Biochemist: The target is the bacterial transcriptional regulator MntR: MLTSTLEDYLEAIIILTKKNKKARIKDIGQHLKVKNPSVVSAVSTLIENGYARQKRYSHVELTQKGRIAAEQIHQKHKTIAKFLKDILKIDEHTAKKDACKIEHIISPQTYKKILLALEETER

The starting binder is a nanobody: EVQLVESGGGLVQPGGSLRLSCAASGFTEIPYIAAWFRQAPGKEREGVSGIRLITGRTYYADSVKGRFTISSDNAKNTVYLQMNSLRPEDTAVYYCARGFGYFGRLLSPDAYDYWGKGTLVTVSS

Predicted structure:
């Protein structure tokens, strides 16, 4: 089971990989606003648990297990932000900030209800 | 390891039917969306049908509406495409795809991160 902190790292890695085709230690630190030693420690934990591997000492690549976990977290973020913005009419900045916190704690039941609510508004 | 394995392709006469299956393994949670795509020789890959696996809502390309039906059996991690009234224009390699996104166009390849290797469907006399 991943901690909320490690989930943030997985999400940062997948975002950077999609944007820049690679995720470097310094870019992860800039994205998360943390110093490089913290990034190295978190990446080491991800590697130990089979979520990531390091191609060169500065580049991080997700394993298939890591990519699945990262995609799930990233999609939860986008879904919750959209719900807060479109259904609850919260401004985009606040919705994104709140989604970042909620995505780590939301139950599967609550998340499914959010998906259903969003689906109903598409028509 | 995540694997998507298509089956059920083959040669069929016009007007016939086939049922494609796509079994998924290696996911820790059921993906949220699934779709079938197809690619005929010399053509771009195109979306055929999609389904939101949690809610069951389905989507179809206009060219297959009324002839094809997508369904799922979440307990078996399997998605199906029932293809009826097949036409020569349906000849293609059919790919299943899965993803965790819930938004965007379900018939766009960009919505999906996991793909099968494909199964050939040939509709010919």
């Amino acid at each position: 089971m991943l901690t909320s902190t490690l989930e943030d790292y997985l999400e940062a890695i997948i975002i950077l990989t999609k944007k820049n085709k690679k995720a470097r230690i310094k870019d992860i630190g800039q994205h998360l606003k943390v110093k490089n030693p913290s990034v190295v420690s978190a990446v080491s934990t991800l590697i130990e648990n089979g979520y990531a591997r390091q191609k060169r000492y500065s580049h991080v690549e997700l394993t298939q297990k890591g990519r699945i976990a990262a995609e799930q977290i990233h999609q939860k973020h986008k879904t919750i932000a959209k719900f807060l913005k479109d259904i609850l009419k919260i401004d985009e900045h606040t919705a994104k900030k709140d989604a970042c916190k909620i995505e780590h704690i939301i139950s599967p039941q609550t998340y499914k209800k959010i998906l259903l609510a969003l689906e109903e508004t598409e028509r | 390891e995540v694997q998507l394995v298509e089956s059920g392709g083959g040669l069929v006469q016009p007007g016939g039917s086939l049922r494609l299956s796509c079994a998924a393994s290696g996911f820790t949670e059921i993906p949220y969306i699934a779709a079938w795509f197809r690619q005929a020789p010399g053509k771009e890959r195109e979306g055929v049908s999609g389904i939101r696996l949690i809610t069951g809502r389905t989507y179809y390309a206009d060219s297959v509406k009324g002839r094809f039906t997508i369904s799922s059996d979440n307990a078996k991690n399997t998605v199906y495409l029932q293809m009826n009234s097949l036409r020569p224009e349906d000849t293609a390699v059919y790919y299943c795809a899965r993803g965790f996104g819930y938004f965007g166009r379900l018939l766009s390849p960009d919505a999906y991160d996991y793909w099968g290797k494909g199964t050939l469907v040939t509709v010919s006399s």

Where does it sit?

Structural biologist: On a mostly helical surface of MntR, spanning Gln64 to Lys82 and Tyr111 to Arg123. The nanobody's CDR2 faces the latter stretch, CDR1 and CDR3 reach both, and its framework Val2 meets the target's Gln64 and Ile68. Numbering is sequential along each chain, without an antibody scheme. All structures and binding effects here are computed and would need confirming by experiment. Each variant is built on and compared with the reference, the best design so far.

Biochemist: What does R57H/Y102S, in CDR2 and CDR3, do?

Structural biologist: It is predicted to weaken binding. In the reference, the binder's Arg57 forms a salt bridge with the target's Glu122 and lies against Glu119, hydrogen bonding to its backbone, despite the like charge of the target's Arg123 nearby. The binder's Tyr102 rests on the target's Leu115. The variant has no reliable pose, and either edit could be responsible.

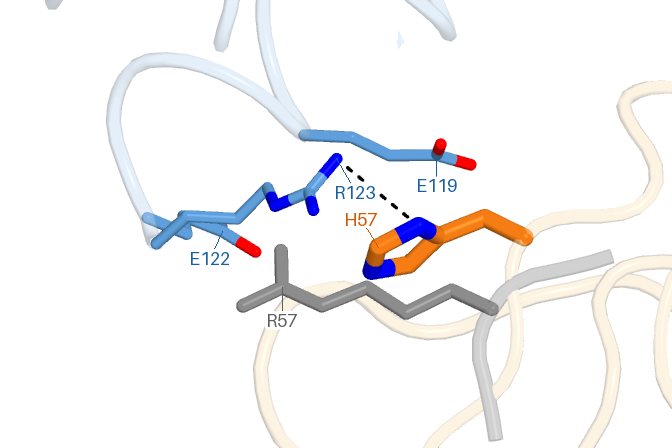
R57H beside the target's Glu119, Glu122 and Arg123, with the old side chain gray, the new one orange and target residues blue. These views use one predicted model apiece and draw its polar contacts as dashes; some don't hold up in repeat predictions, and the text doesn't count them.

Biochemist: And R57M on its own?

Structural biologist: That is a poorer predicted binder, with no dependable placement. Methionine is long and flexible like arginine but uncharged, so the loss suggests that pairing with the target's Glu122 is worth more than relieving any repulsion from its Arg123.

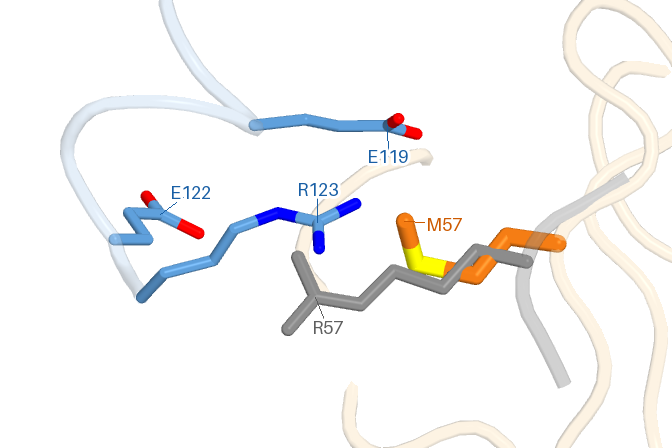
R57M with the target's Glu119, Glu122 and Arg123.

Biochemist: How about Y32N/R57N, which also involves CDR1?

Structural biologist: It scores below the reference, and its pose is uncertain. The edits remove both the binder's aromatic ring against the target's Tyr111 and its positive charge beside Glu122. Their effects cannot be separated.

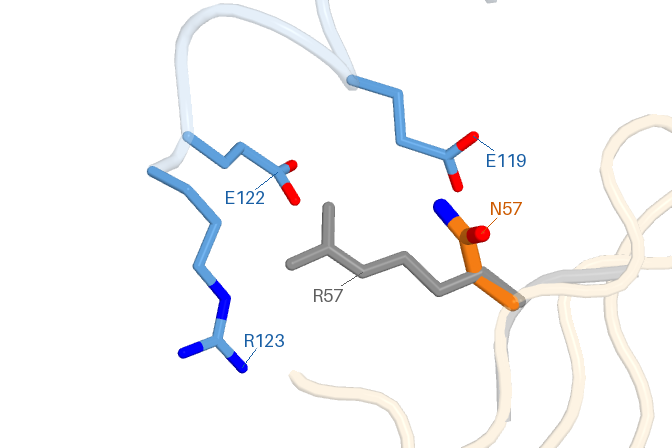
R57N laid onto the earlier design's pose, near the target's Glu119, Glu122 and Arg123.

Biochemist: What happens with R57D/F100G?

Structural biologist: A predicted loss, with no trustworthy pose. Aspartate would bring negative charge toward the target's Glu119 and Glu122, while glycine removes the CDR3 ring lying on the target's Ile68 and Gln72. Either might hurt. The starting design remains the reference.

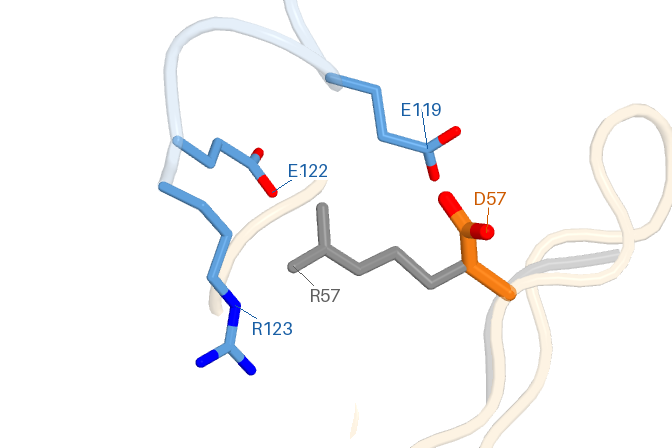
R57D superimposed on the earlier design's pose, with the target's Glu119, Glu122 and Arg123.

Biochemist: What about G101D, in CDR3?

Structural biologist: It is predicted to strengthen binding and becomes the reference. The binder's Gly101 only grazes the target's Gln75, whereas aspartate forms a salt bridge with its Lys78. That charge pair plausibly outweighs what is given up elsewhere: the binder's Tyr32 leaves Tyr111, and its Tyr114 leaves Ile68.

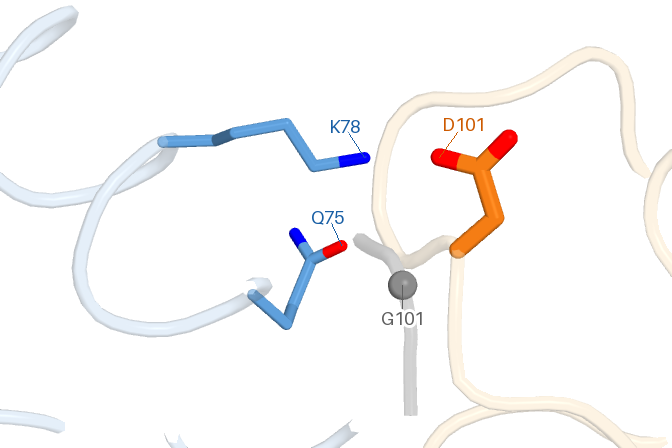
G101D with the target's Gln75 and Lys78.

Biochemist: And F103I, in the same loop?

Structural biologist: This variant is a poorer predicted binder. In the current reference, the binder's Phe103 spreads across the target's Thr79, Leu115, Leu118 and Glu122. Isoleucine meets only Lys82, and the binder's Tyr102 stops packing against the target's Gln75. Isoleucine is hydrophobic too, so shape may be the problem: it branches right beside the backbone and has less reach.

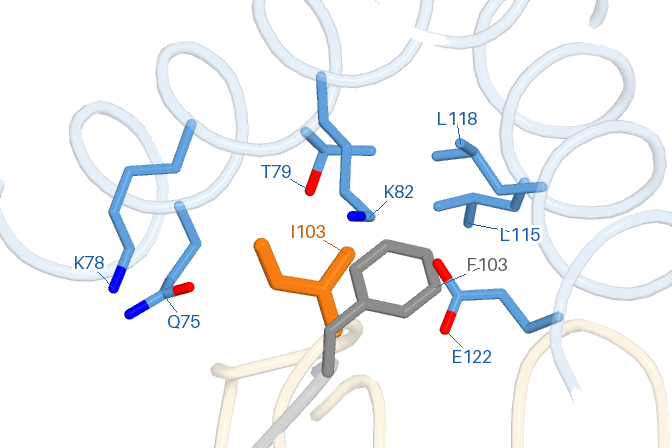
F103I among target residues including Thr79, Lys82, Leu115, Leu118 and Glu122.

Biochemist: How does I30S/Y102N fare?

Structural biologist: It brings a predicted gain, and both edits carry forward. In CDR1, Ile30 has no stable contact, and serine just brushes the target's Gln72. The binder's Tyr102 lies on the target's Gln75 and Leu115, with hydrogen bonds to Gln75 and Glu119; asparagine trades all this for a hydrogen bond to Tyr111. The binder's Tyr32 and Ile54 now also pack on Tyr111, and its Glu29 on Ile68. Smaller side chains may let the loops settle differently, but neither edit can be credited alone.

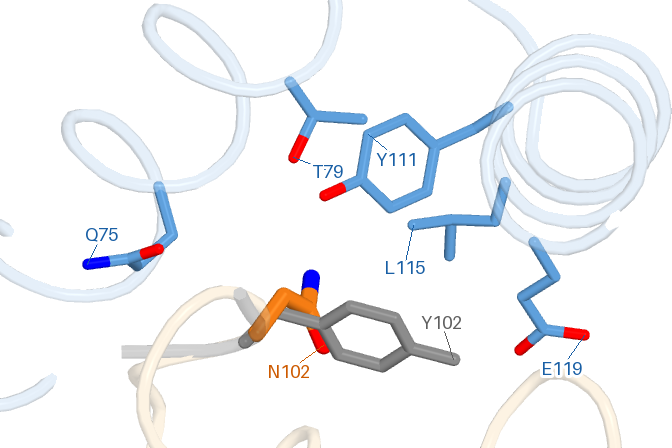
Y102N with the target's Gln75, Thr79, Tyr111, Leu115 and Glu119.

Biochemist: What does Y32E do?

Structural biologist: It scores above the reference and replaces it. The binder's Tyr32 lies against the target's Gln72, Gln75 and Tyr111 and hydrogen bonds to the Gln72 backbone. Glutamate keeps the packing on Gln75 and Tyr111 and hydrogen bonds to Tyr111, as the binder's Asn102 ceases to. A carboxylate is a good acceptor for a tyrosine hydroxyl, which may explain the gain. The binder's Glu29 also picks up a hydrogen bond to Gln72, and its Asp101 recovers the Lys78 salt bridge, which had lapsed.

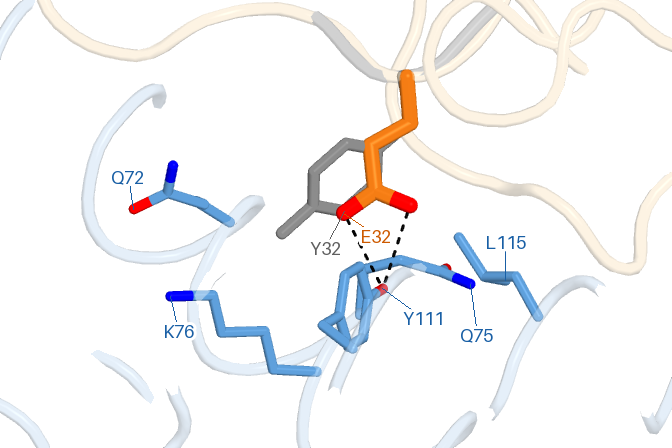
Y32E with nearby target residues, including Gln72, Gln75 and Tyr111.

Biochemist: And I54Y, in CDR2?

Structural biologist: That is predicted to diminish binding sharply. The binder's Ile54 nestles against the target's Tyr111, Lys112 and Leu115, a patch where an aliphatic side chain can bury its surface. With tyrosine no convincing pose emerges, perhaps because the ring is too bulky.

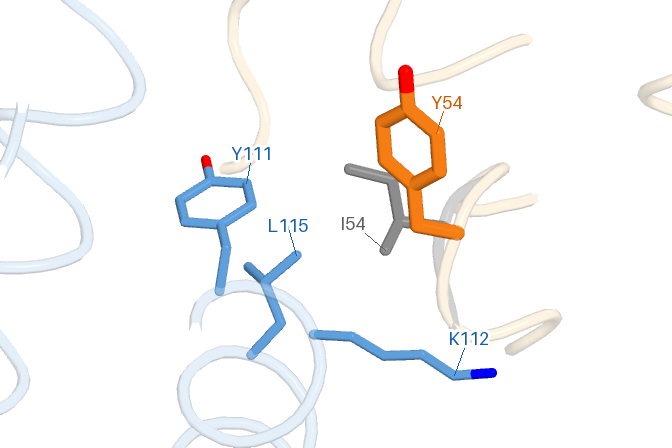
I54Y placed on the earlier design's pose, beside the target's Tyr111, Lys112 and Leu115.

Biochemist: What about I54W?

Structural biologist: It is a far poorer predicted binder, also without a reliable pose. Tryptophan offers more hydrophobic surface than isoleucine, yet like tyrosine it is large and rigid. Together they suggest limited room against the target's Tyr111 and Leu115, so Ile54 stays.

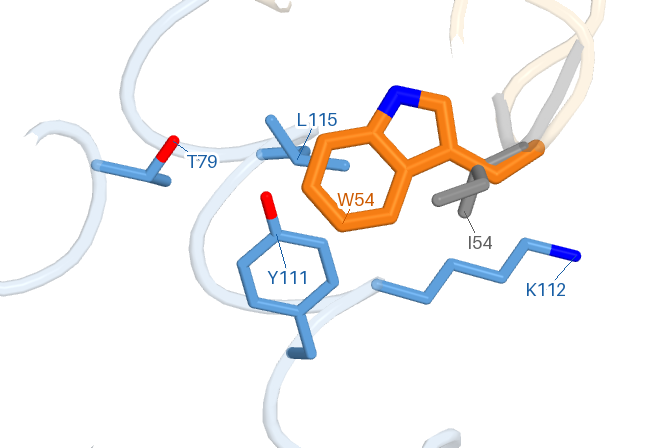
I54W overlaid on the earlier design's pose, with the target's Thr79, Tyr111, Lys112 and Leu115.

Biochemist: How does E29F/E32Y, both in CDR1, compare?

Structural biologist: It scores below the reference. The binder's Glu29 touches the target's Ile68 and hydrogen bonds to Gln72, but phenylalanine finds no lasting partner. The restored Tyr32 forgoes Tyr111, packing on Glu71 and Gln75 and hydrogen bonding to the backbone of Glu71 and Gln72. The pose shifts: the binder's Arg98 pairs with Glu71, its Phe100 leaves Ile68 for His74 and Gln75, and its Val2 lets go of Gln64. The new contacts apparently fail to make up for the old.

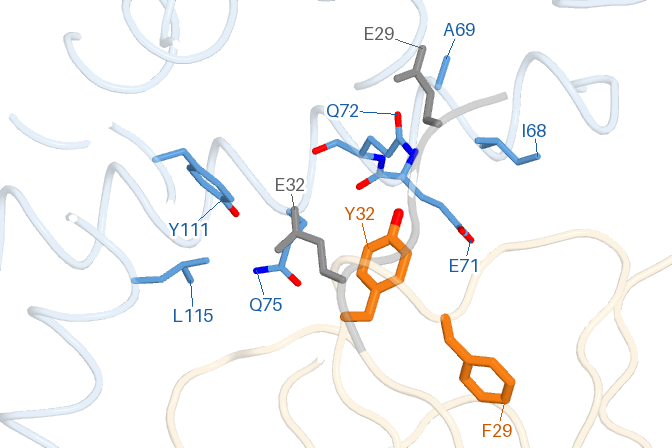
E32Y and E29F among target residues including Ile68, Glu71, Gln72, Gln75 and Tyr111.

Biochemist: And E32S?

Structural biologist: It is predicted to weaken binding. The binder's Glu32 lies against the target's Gln75 and Tyr111 and hydrogen bonds to the latter, whereas serine scarcely reaches Gln75. Serine can form hydrogen bonds too, but it is probably too short to make this one.

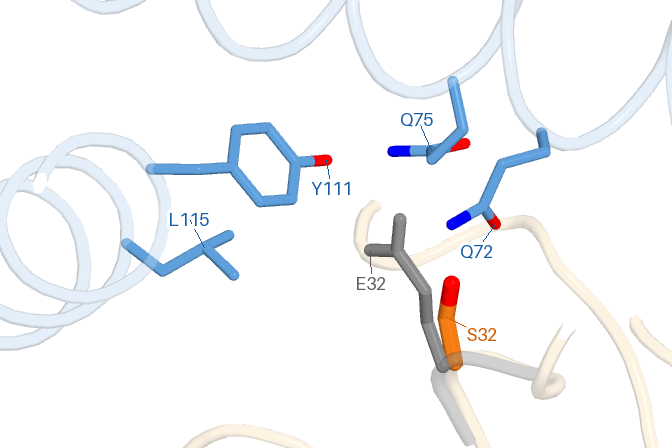
E32S with the target's Gln72, Gln75, Tyr111 and Leu115.

Biochemist: What comes of F100L/F103Y, in CDR3?

Structural biologist: A large predicted loss. In the reference, the binder's Phe100 covers the target's Ile68, Glu71 and Gln72, while its Phe103 lies along Lys78, Thr79, Lys82 and Leu118. Leucine offers less flat surface and tyrosine adds a hydroxyl that needs accommodating, but with paired edits and an uncertain pose, the cause stays open.

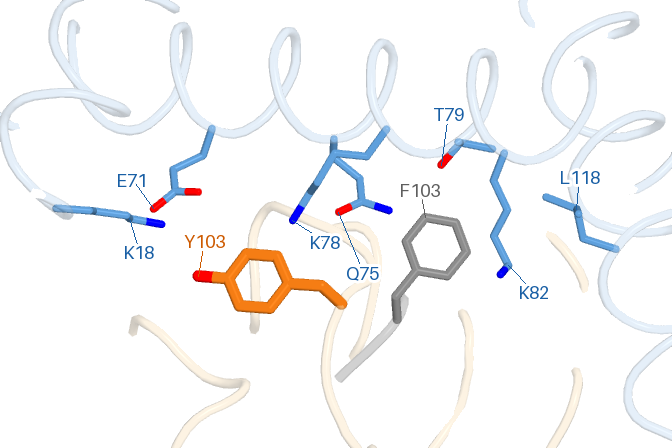
F103Y laid onto the earlier design's pose, near target residues including Lys78, Thr79, Lys82 and Leu118.

Biochemist: What about E29K/F103L?

Structural biologist: It is predicted to boost binding and becomes the reference. The binder's Lys29 keeps glutamate's packing on the target's Ile68 and Gln72, though not the hydrogen bond. Its Leu103 stays against Lys78 and Lys82, whose side chains have hydrocarbon stems, but gives up Thr79 and Leu118. The target's Gln75 loses the binder's Glu32 while gaining packing from Phe100 and Asn102, plus a hydrogen bond from the latter. The binder's Arg57 drops its hydrogen bond to the Glu119 backbone. These mixed changes do not clearly explain the gain or assign it to either edit.

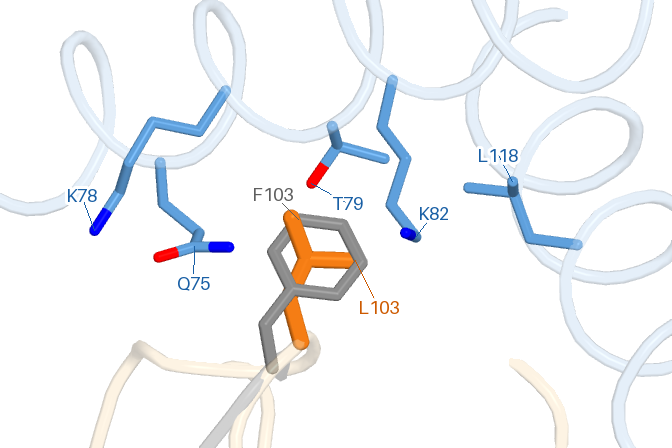
F103L with the target's Gln75, Lys78, Thr79, Lys82 and Leu118.

Biochemist: And E32D/Y114K?

Structural biologist: That scores far below the reference, with no dependable pose. Aspartate keeps the charge of the binder's Glu32 but may fall short of the target's Tyr111. Lysine replaces Tyr114 in CDR3, which rests on the target's Ile68 and hydrogen bonds to Glu71. Either edit could account for the loss.

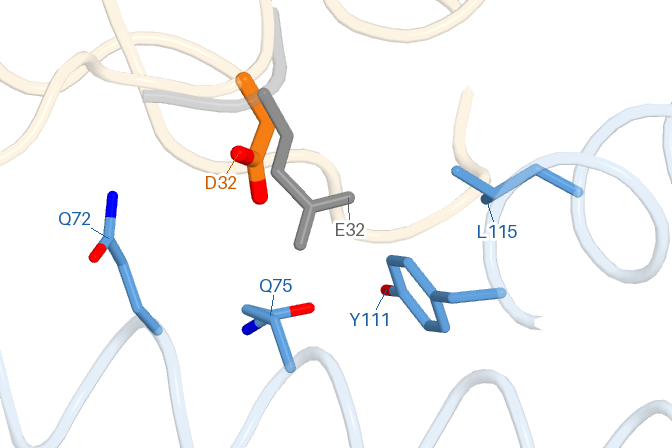
E32D with the target's Gln72, Gln75, Tyr111 and Leu115.

Biochemist: Which design is best overall?

Structural biologist: The one carrying E29K/I30S/Y32E/G101D/Y102N/F103L. It is a far better predicted binder than the start, and its interface is modelled with confidence. Its sequence is: EVQLVESGGGLVQPGGSLRLSCAASGFTKSPEIAAWFRQAPGKEREGVSGIRLITGRTYYADSVKGRFTISSDNAKNTVYLQMNSLRPEDTAVYYCARGFDNLGRLLSPDAYDYWGKGTLVTVSS

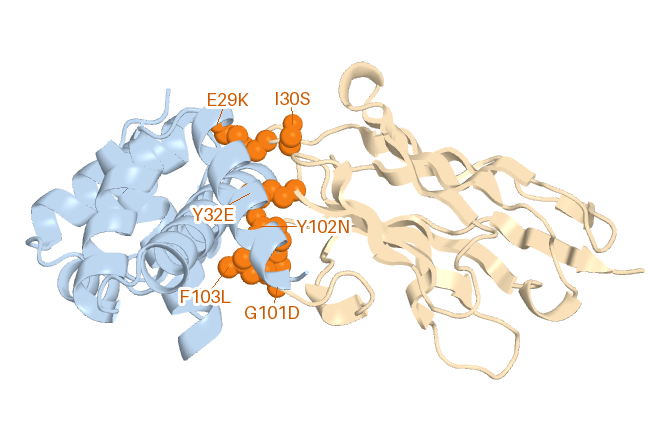
The whole final complex, with the target pale blue, the binder pale orange and side chains that differ from the start as orange spheres.

Biochemist: So what does this target want from a binder?

Structural biologist: The predictions favor positive charge facing the target's Glu119 and Glu122, supplied by the binder's Arg52 and Arg57, with its Thr55 and Tyr59 adding hydrogen bonds. They favor a compact aliphatic side chain at binder position 54, against the target's Tyr111, Lys112 and Leu115, and a glutamate at position 32 that reaches Tyr111.

In CDR3, the best design keeps the rings of Phe100 and Tyr114 over the target's Ile68 and Glu71, although neither is varied alone. Its small, polar Asn102 hydrogen bonds to the target's Gln75, Thr79 and Tyr111, and its hydrophobic Leu103 lies along Lys78 and Lys82. Aspartate is favored over glycine at 101, though its salt bridge comes and goes and is absent from the final model.

On the binder, the predictions argue against removing the positive charge at 57, placing large aromatics at 54, shortening position 32 to serine or using isoleucine at 103.